User: The surface this minibinder covers is a mostly helical patch on the anti-sigma-factor antagonist from Halorhodospira.

The target sequence is: MAYTCADRDGVAVLQVDVDRLDASEAPAFKRAALEAVDLGVTRMVVDLSRVSFIDSSGLSALLSLRKNIDPAGSVVLAGVHAPKVVQLFRVTRLDQRVFPMYADAEQAVAALAE

The starting binder is: SNSKYPHAIVDGVPLTIEELRADLKSALRFSAQLLQIWLAENPNSPNVATAKRQIRQIRKLQRQADAAKSIEALDRLLDKYKVLIDEIKKVFFA

Computed backbone of the complex, before any changes:
């Protein structure tokens, strides 16, 4: 499955198992993420470690997730390492303040489990 | 401020004028696309007029980015973009 969600210490880890989170994948990602929110998930890690490209549709889906989990919960990103994805978040200023970022899912889970 | 240099310097190497222009234009295009998606999904929001104004502001910055002839001019446009993107976030998270 391209989008799998697993509980780790009370934190939902949504693995994004596609190379490109773009217009073709964004609807499926959004459905998977919002389904978890609808089931009561309030602490979510989106693991982007396998993603090398995100376009405006993919980022819009991430922003929609952020809006829908807010204010009752939080979403953070893990594994943002691909150069084009790093640059996207830096230039758009969607790093840190909008999406706290961690090197991997383990660190992100530890931060949210506190 | 030092925060504007992340767009002009990558891994300690200064961007060329054309690289900096391209990065700014990419950010502007991306932000306009985000607002257009938001407008389609929120046709009855009280923030529709604001979002449309922000798209016009992005288009103005795009024209200015195309006309800019120095890193200094592009850095000033990046500063304007940073202010604009902070206001755009308020529309998304309102």
């Amino acid at each position: 499955m391209a989008y799998t969600c697993a509980d780790r210490d009370g934190v939902a880890v949504l693995q994004v198992d596609v190379d490109r989170l773009d217009a073709s994948e964004a609807p499926a990602f959004k459905r998977a993420a919002l389904e978890a929110v609808d089931l009561g998930v309030t602490r979510m890690v989106v693991d982007l470690s396998r993603v090398s490209f995100i376009d405006s549709s993919g980022l819009s889906a991430l922003l929609s997730l952020r809006k829908n989990i807010d204010p009752a919960g939080s979403v953070v990103l893990a594994g943002v390492h691909a150069p084009k994805v790093v640059q996207l978040f830096r230039v758009t200023r969607l790093d840190q303040r909008v999406f706290p970022m961690y090197a991997d899912a383990e660190q992100a889970v530890a931060a949210l489990a506190e | 401020s030092n925060s504007k240099y992340p767009h002009a310097i990558v891994d300690g190497v200064p961007l060329t004028i054309e690289e900096l222009r391209a990065d700014l234009k990419s950010a502007l295009r991306f932000s306009a696309q985000l607002l257009q998606i938001w407008l389609a999904e929120n046709p009855n929001s009280p923030n529709v007029a604001t979002a449309k104004r922000q798209i016009r502001q992005i288009r103005k910055l795009q024209r200015q980015a195309d006309a800019a002839k120095s890193i200094e001019a592009l850095d000033r446009l990046l500063d304007k973009y940073k202010v604009l993107i902070d206001e755009i976030k308020k529309v998304f998270f309102a």

How do the two meet?

Model: The target presents nonpolar L59, L63, L88, V91 and V98 among polar S56, S60 and T92 and basic residues such as R90, R93 and R97. Binder helix 1 lays F30, Q33, L34 and I37 against the stretch from S56 to L63, while helix 3 runs past target T92, R93 and V98. All structures and binding effects here are computed estimates, and none has been tested by experiment.

User: What does F30S do in binder helix 1?

Model: It is predicted to diminish binding. Binder F30 rests against target D55, S56, L59, L88 and T92, whereas the serine variant has no reliable placement. Serine is probably too small and polar to cover that area. The starting design remains the template, meaning the best design so far, on which each variant is built.

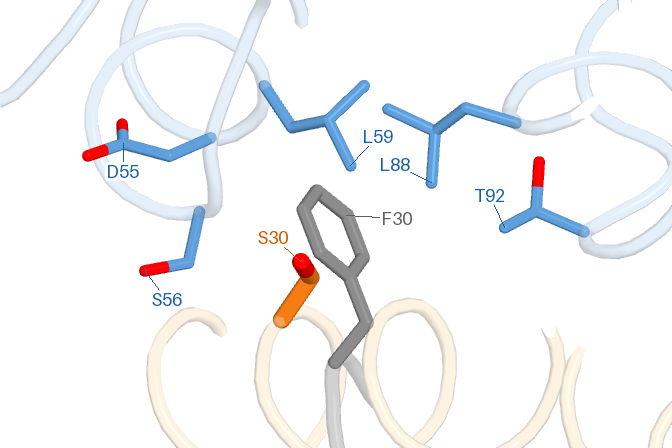
Binder F30S is shown with target D55, S56, L59, L88 and T92, with the old side chain gray, the new one orange and target residues blue. Each close-up shows one of several predicted models, with close polar atoms joined by dashes; the text follows the consensus of the predictions, so the two can differ.

User: What about L34Y, a turn further along?

Model: Predicted binding diminishes. Binder L34 sits against target L59, S60 and L63, and a bulkier tyrosine may not fit there. The variant's position on the target is uncertain, so that is only an inference.

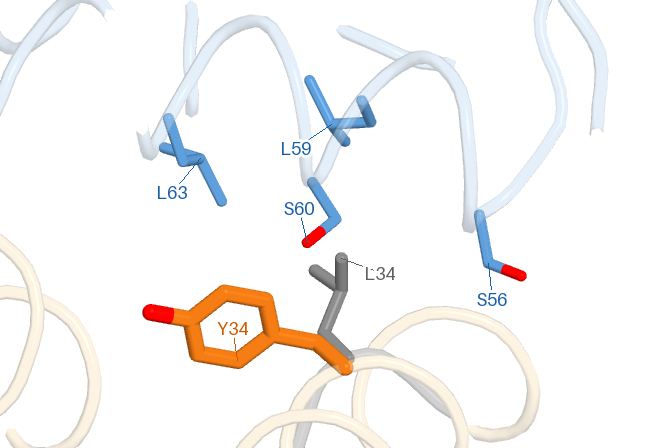
Binder L34Y is laid onto the earlier design's pose beside target S56, L59, S60 and L63.

User: And its neighbor, Q33Y?

Model: This replacement is also predicted to diminish binding. Binder Q33 lies against target S56 and hydrogen-bonds to it. A rigid ring may be unable to reproduce that geometry, though there is no dependable bound model to show it.

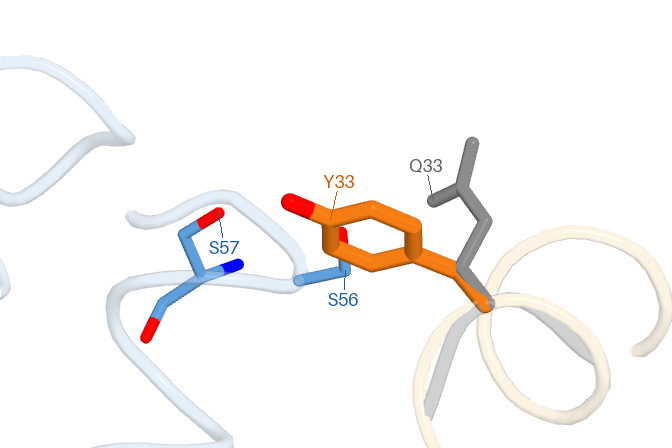
Binder Q33Y is overlaid on the earlier design's pose, with target S56 and S57.

User: How does N42Y in a loop fare with K82R in helix 3?

Model: The pair is predicted to diminish binding, so the template is unchanged. Binder N42 has no consistent target contact, while K82 sits against the likewise positive target R93. Arginine would preserve that repulsion, but the variant cannot be placed with confidence, and neither replacement can be singled out.

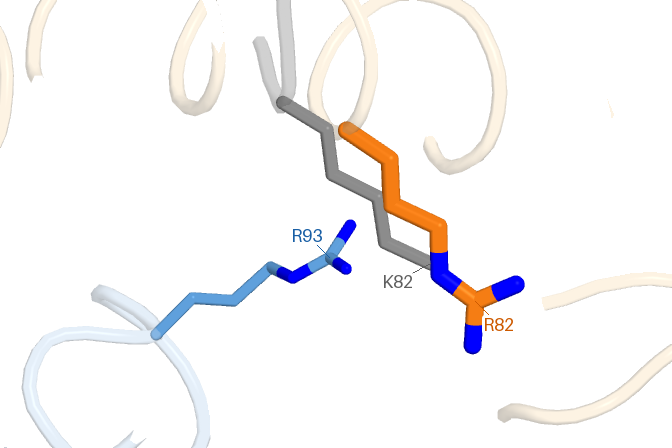
Binder K82R appears beside target R93.

User: What happens with K82D and K89M, both in helix 3?

Model: They are predicted to boost binding greatly, and both enter the template. Binder D82 replaces a like-charge encounter with salt bridges to target R93 and R97. Binder K89 touches target R93 and V98 and hydrogen-bonds to the R93 backbone; M89 instead nestles against L63, L94 and V98.

Binder Y81 also gains a hydrogen bond to the target T92 backbone, and I85 shifts from target R93 to R97, although A27 and F92 lose some packing. Charge matching and nonpolar burial both plausibly help, but their shares cannot be separated.

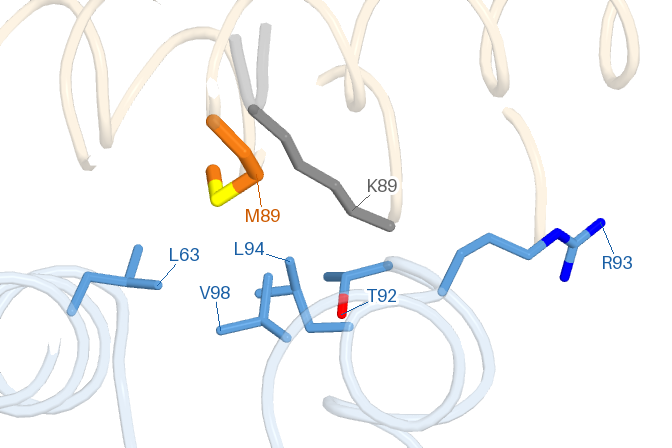
Binder K89M is shown among target L63, T92, R93, L94 and V98.

User: On that template, what do Q33R and L34K do?

Model: Predicted binding diminishes sharply. In the template, Q33 hydrogen-bonds to target S56 and L34 covers target L59, S60 and L63; the variant finds no convincing placement. Burying lysine's charge against leucines is probably costly, though the arginine may contribute too.

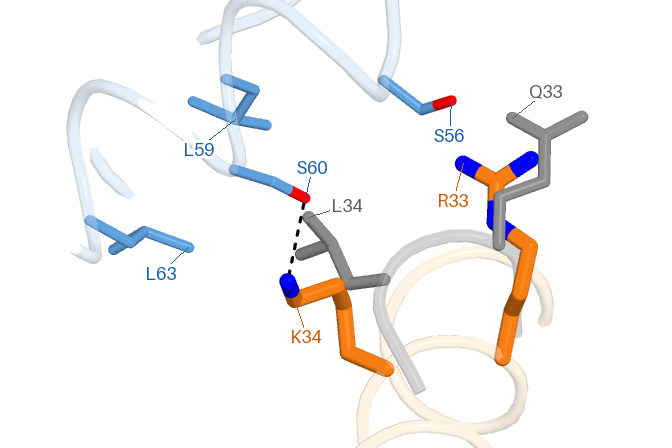
Binder L34K and Q33R are drawn with target S56, L59, S60 and L63.

User: What about H7W, in an early loop, with L34S?

Model: This variant is predicted to diminish binding greatly. Binder H7 hydrogen-bonds to target R93 in the template, while W7 only grazes R90 and R93. Binder S34 merely brushes target S56 and L59, giving up leucine's packing. New contacts from binder A27 and L78 apparently cannot make up for the losses.

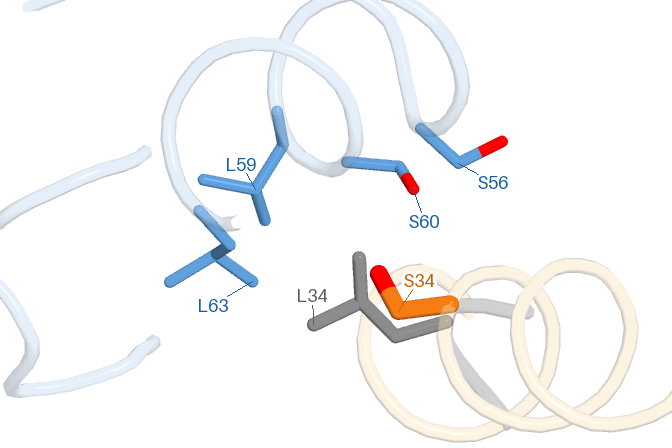
Binder L34S is seen with target S56, L59, S60 and L63.

User: And V10Q in the loop with I37Q in helix 1?

Model: Together they are predicted to diminish binding substantially. Binder Q10 still touches target R90, as valine does, and binder D11 gains a salt bridge to it. However, binder I37 fits against target S56 and S60, where Q37 makes only glancing contact. That loss is a plausible cause, though it is not isolated.

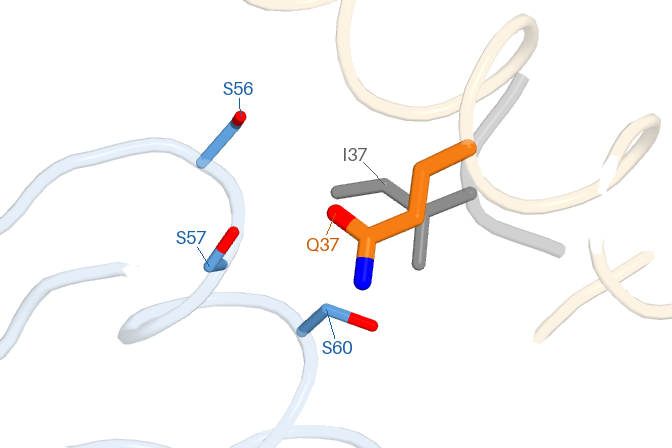
Binder I37Q appears with target S56, S57 and S60.

User: What does F30I do?

Model: It is predicted to boost binding and joins the template. Binder I30 keeps the contacts with target L88 and T92 but drops the ring's contacts with D55 and S56. Binder A27 now meets target V91, and binder E41 forms a salt bridge with target K30. A compact nonpolar side chain may seat the helix better while providing coverage that serine cannot.

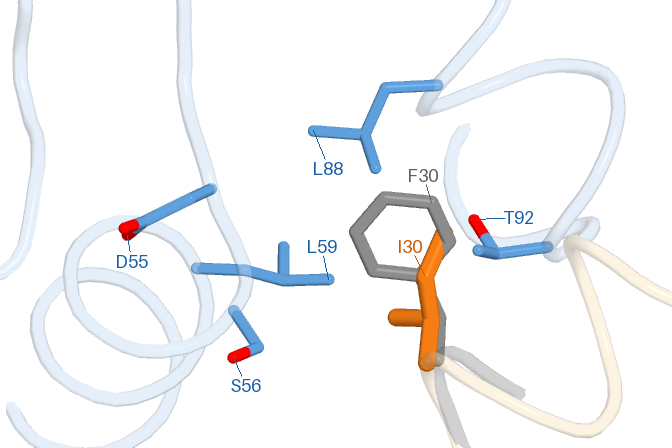
Binder F30I is shown with target D55, S56, L59, L88 and T92.

User: How do S26F and I37A fare in helix 1?

Model: They are predicted to diminish binding. Binder S26 hardly reaches target V91, while F26 lies against Q87, L88 and V91. But A37 loses isoleucine's contacts with target S56, S57 and S60, and the binder E41 salt bridge disappears. Those losses may outweigh anything the ring adds.

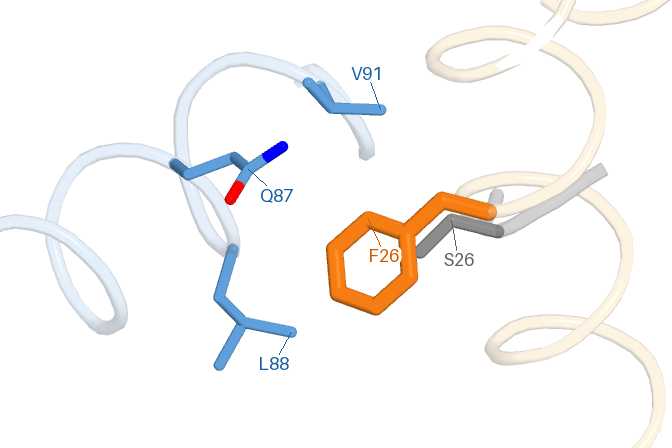
Binder S26F is drawn beside target Q87, L88 and V91.

User: What about E41R in helix 1 with F92K in helix 3?

Model: Predicted binding diminishes steeply, and the binder sits differently. Binder E41's salt bridge to target K30 gives way to R41 lying against target K67. Binder position 92 goes from skimming target K67 to skimming R97. Added positive charge probably suits this basic surface poorly.

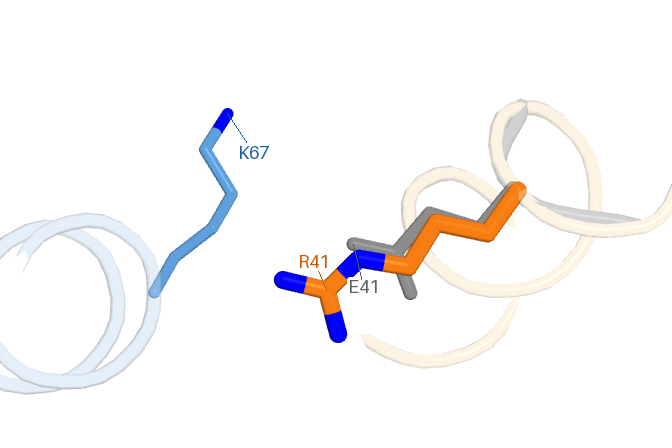
Binder E41R is shown near target K67, with the old binder laid onto the new pose.

User: And D23G in helix 1 with I85L in helix 3?

Model: Predicted binding is about the same, so neither is kept. Binder G23 loses aspartate's salt bridge to target R90, but binder D11 picks one up. Binder L85 rests on target R93, where I85 only brushes T92 and L94. These gains and losses may cancel.

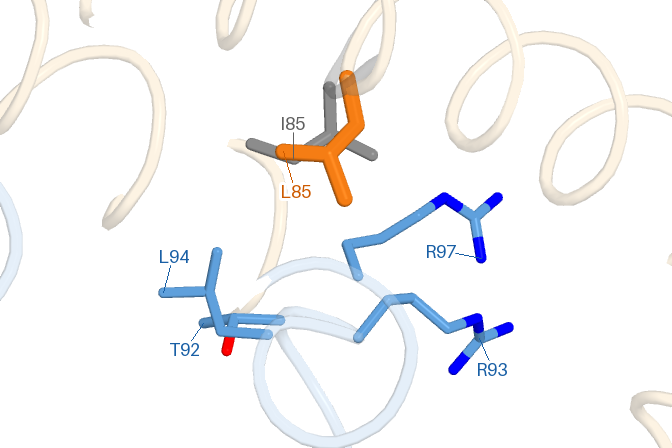
Binder I85L appears with target T92, R93, L94 and R97.

User: What does M89L do alone?

Model: It leaves predicted binding essentially unchanged, and the template keeps methionine. Leucine covers the same target residues, L63, L94 and V98, and adds R97. Either nonpolar side chain seems to suit the site.

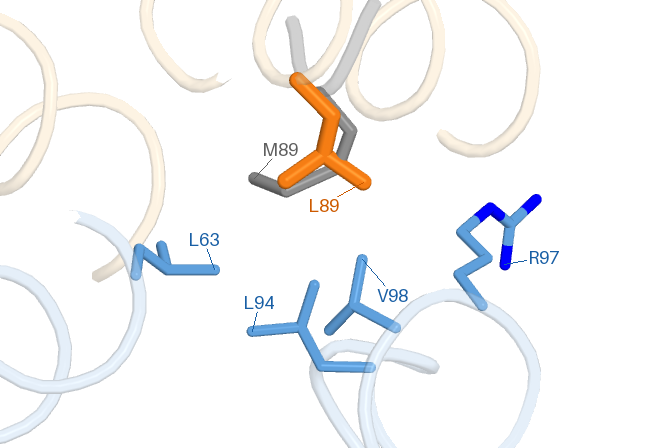
Binder M89L is shown with target L63, L94, R97 and V98.

User: How about L34H?

Model: Histidine is predicted to diminish binding. It hydrogen-bonds to target S60 and still touches L63, but loses leucine's packing against L59 and S60. Binder F93 also loses its backbone hydrogen bond to target R66. As with the other variants at 34, a more polar group appears to be a poor substitute for leucine's fit.

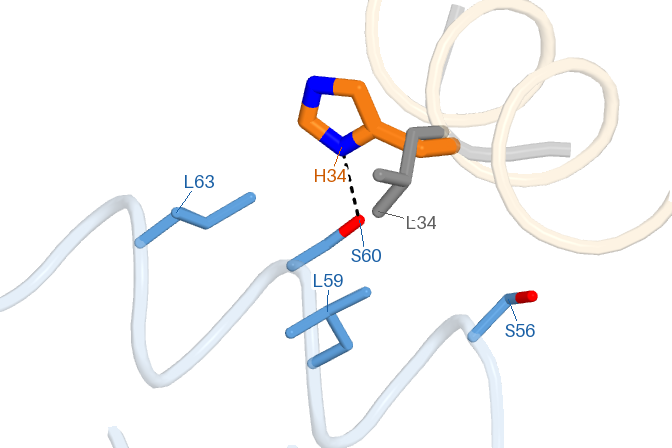
Binder L34H is drawn with target S56, L59, S60 and L63.

User: What happens with S26L in helix 1 and L78Y in helix 3?

Model: The pair is predicted to boost binding, and both are carried forward. The old side chains scarcely reach the target. Now L26 lies against target Q87 and V91, while Y78 leans on target R93 and hydrogen-bonds to the V91 backbone. Either or both may help by filling out the interface, despite the loss of binder E41's salt bridge and Y81's contact with target R93.

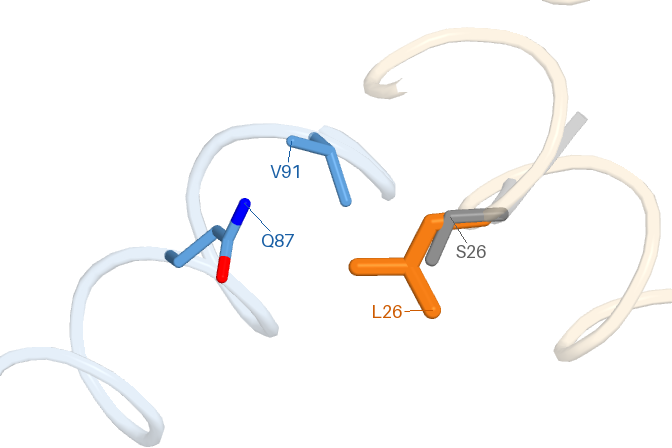
Binder S26L appears beside target Q87 and V91.

User: What does M89L do on this template?

Model: Predicted binding again holds roughly level, so M89 stays. Leucine retains the contacts with target L63, L94 and V98, and touching R97 as well brings no evident benefit.

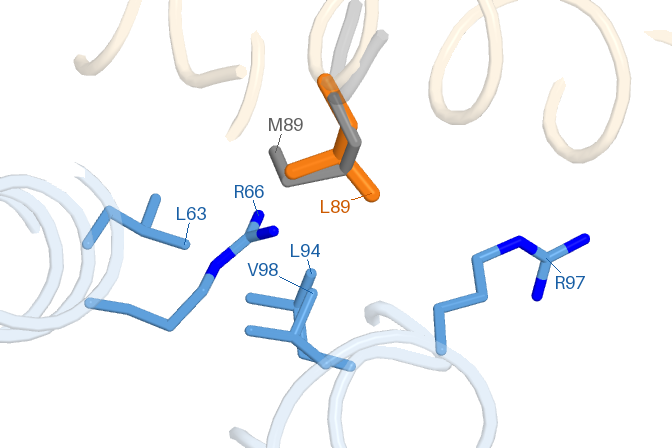
Binder M89L is seen among target L63, R66, L94, R97 and V98.

User: And A27G in helix 1 with F93M in the binder's tail?

Model: Little change in binding is predicted, and neither is adopted. Glycine loosens alanine's contact with target V91. Binder F93 touches target L63 and hydrogen-bonds through its backbone to R66, whereas M93 simply rests on R66. Hydrogen bonds also shuffle: binder Y81 takes over the target V91 backbone from Y78, and D23 gains target Q87, perhaps offsetting the losses.

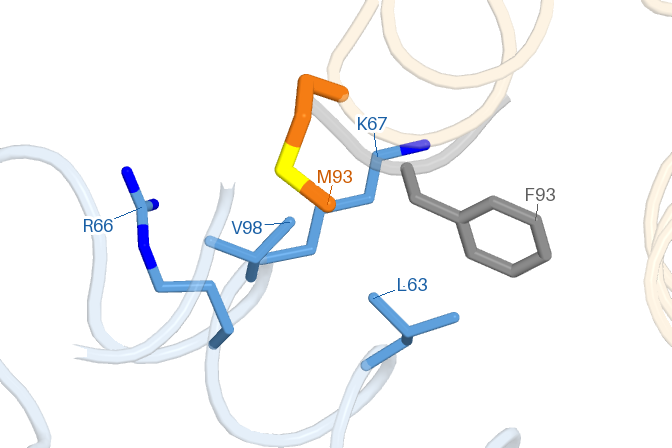
Binder F93M is shown with target L63, R66, K67 and V98.

User: Which design comes out best overall?

Model: The template carrying S26L, F30I, L78Y, K82D and K89M, which together are predicted to boost binding greatly over the start. Its interface is modeled with confidence.

Its sequence is: SNSKYPHAIVDGVPLTIEELRADLKLALRISAQLLQIWLAENPNSPNVATAKRQIRQIRKLQRQADAAKSIEALDRLYDKYDVLIDEIMKVFFA

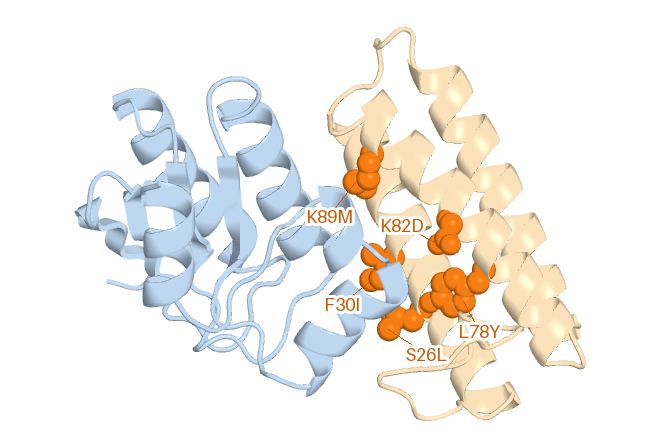
The whole final complex shows the target in pale blue and the binder in pale orange, with side chains that differ from the start as orange spheres.

User: What does this target want from a binder?

Model: The predictions favor an aliphatic face on helix 1: L26 against target Q87 and V91, I30 against L88 and T92, L34 against L59, S60 and L63, and I37 against S56 and S60. Beside them, binder Q33 hydrogen-bonds to target S56.

On helix 3, they favor acidic side chains facing the target's arginines, with D82 and D86 both pairing with target R97 in the best design. Binder Y78 and Y81 offer hydrogen bonds to the target backbone at V91 and T92, and methionine or leucine at 89 covers target L63, L94 and V98. Binder positions 23, 27, 85 and 93 seem more tolerant, at least in the pairs tried.

The predictions disfavor serine at binder position 30, tyrosine at 33, and polar or aromatic replacements at 34. Paired variants also suggest avoiding a small or polar residue at 37, and positive charge facing the target's arginines and lysines.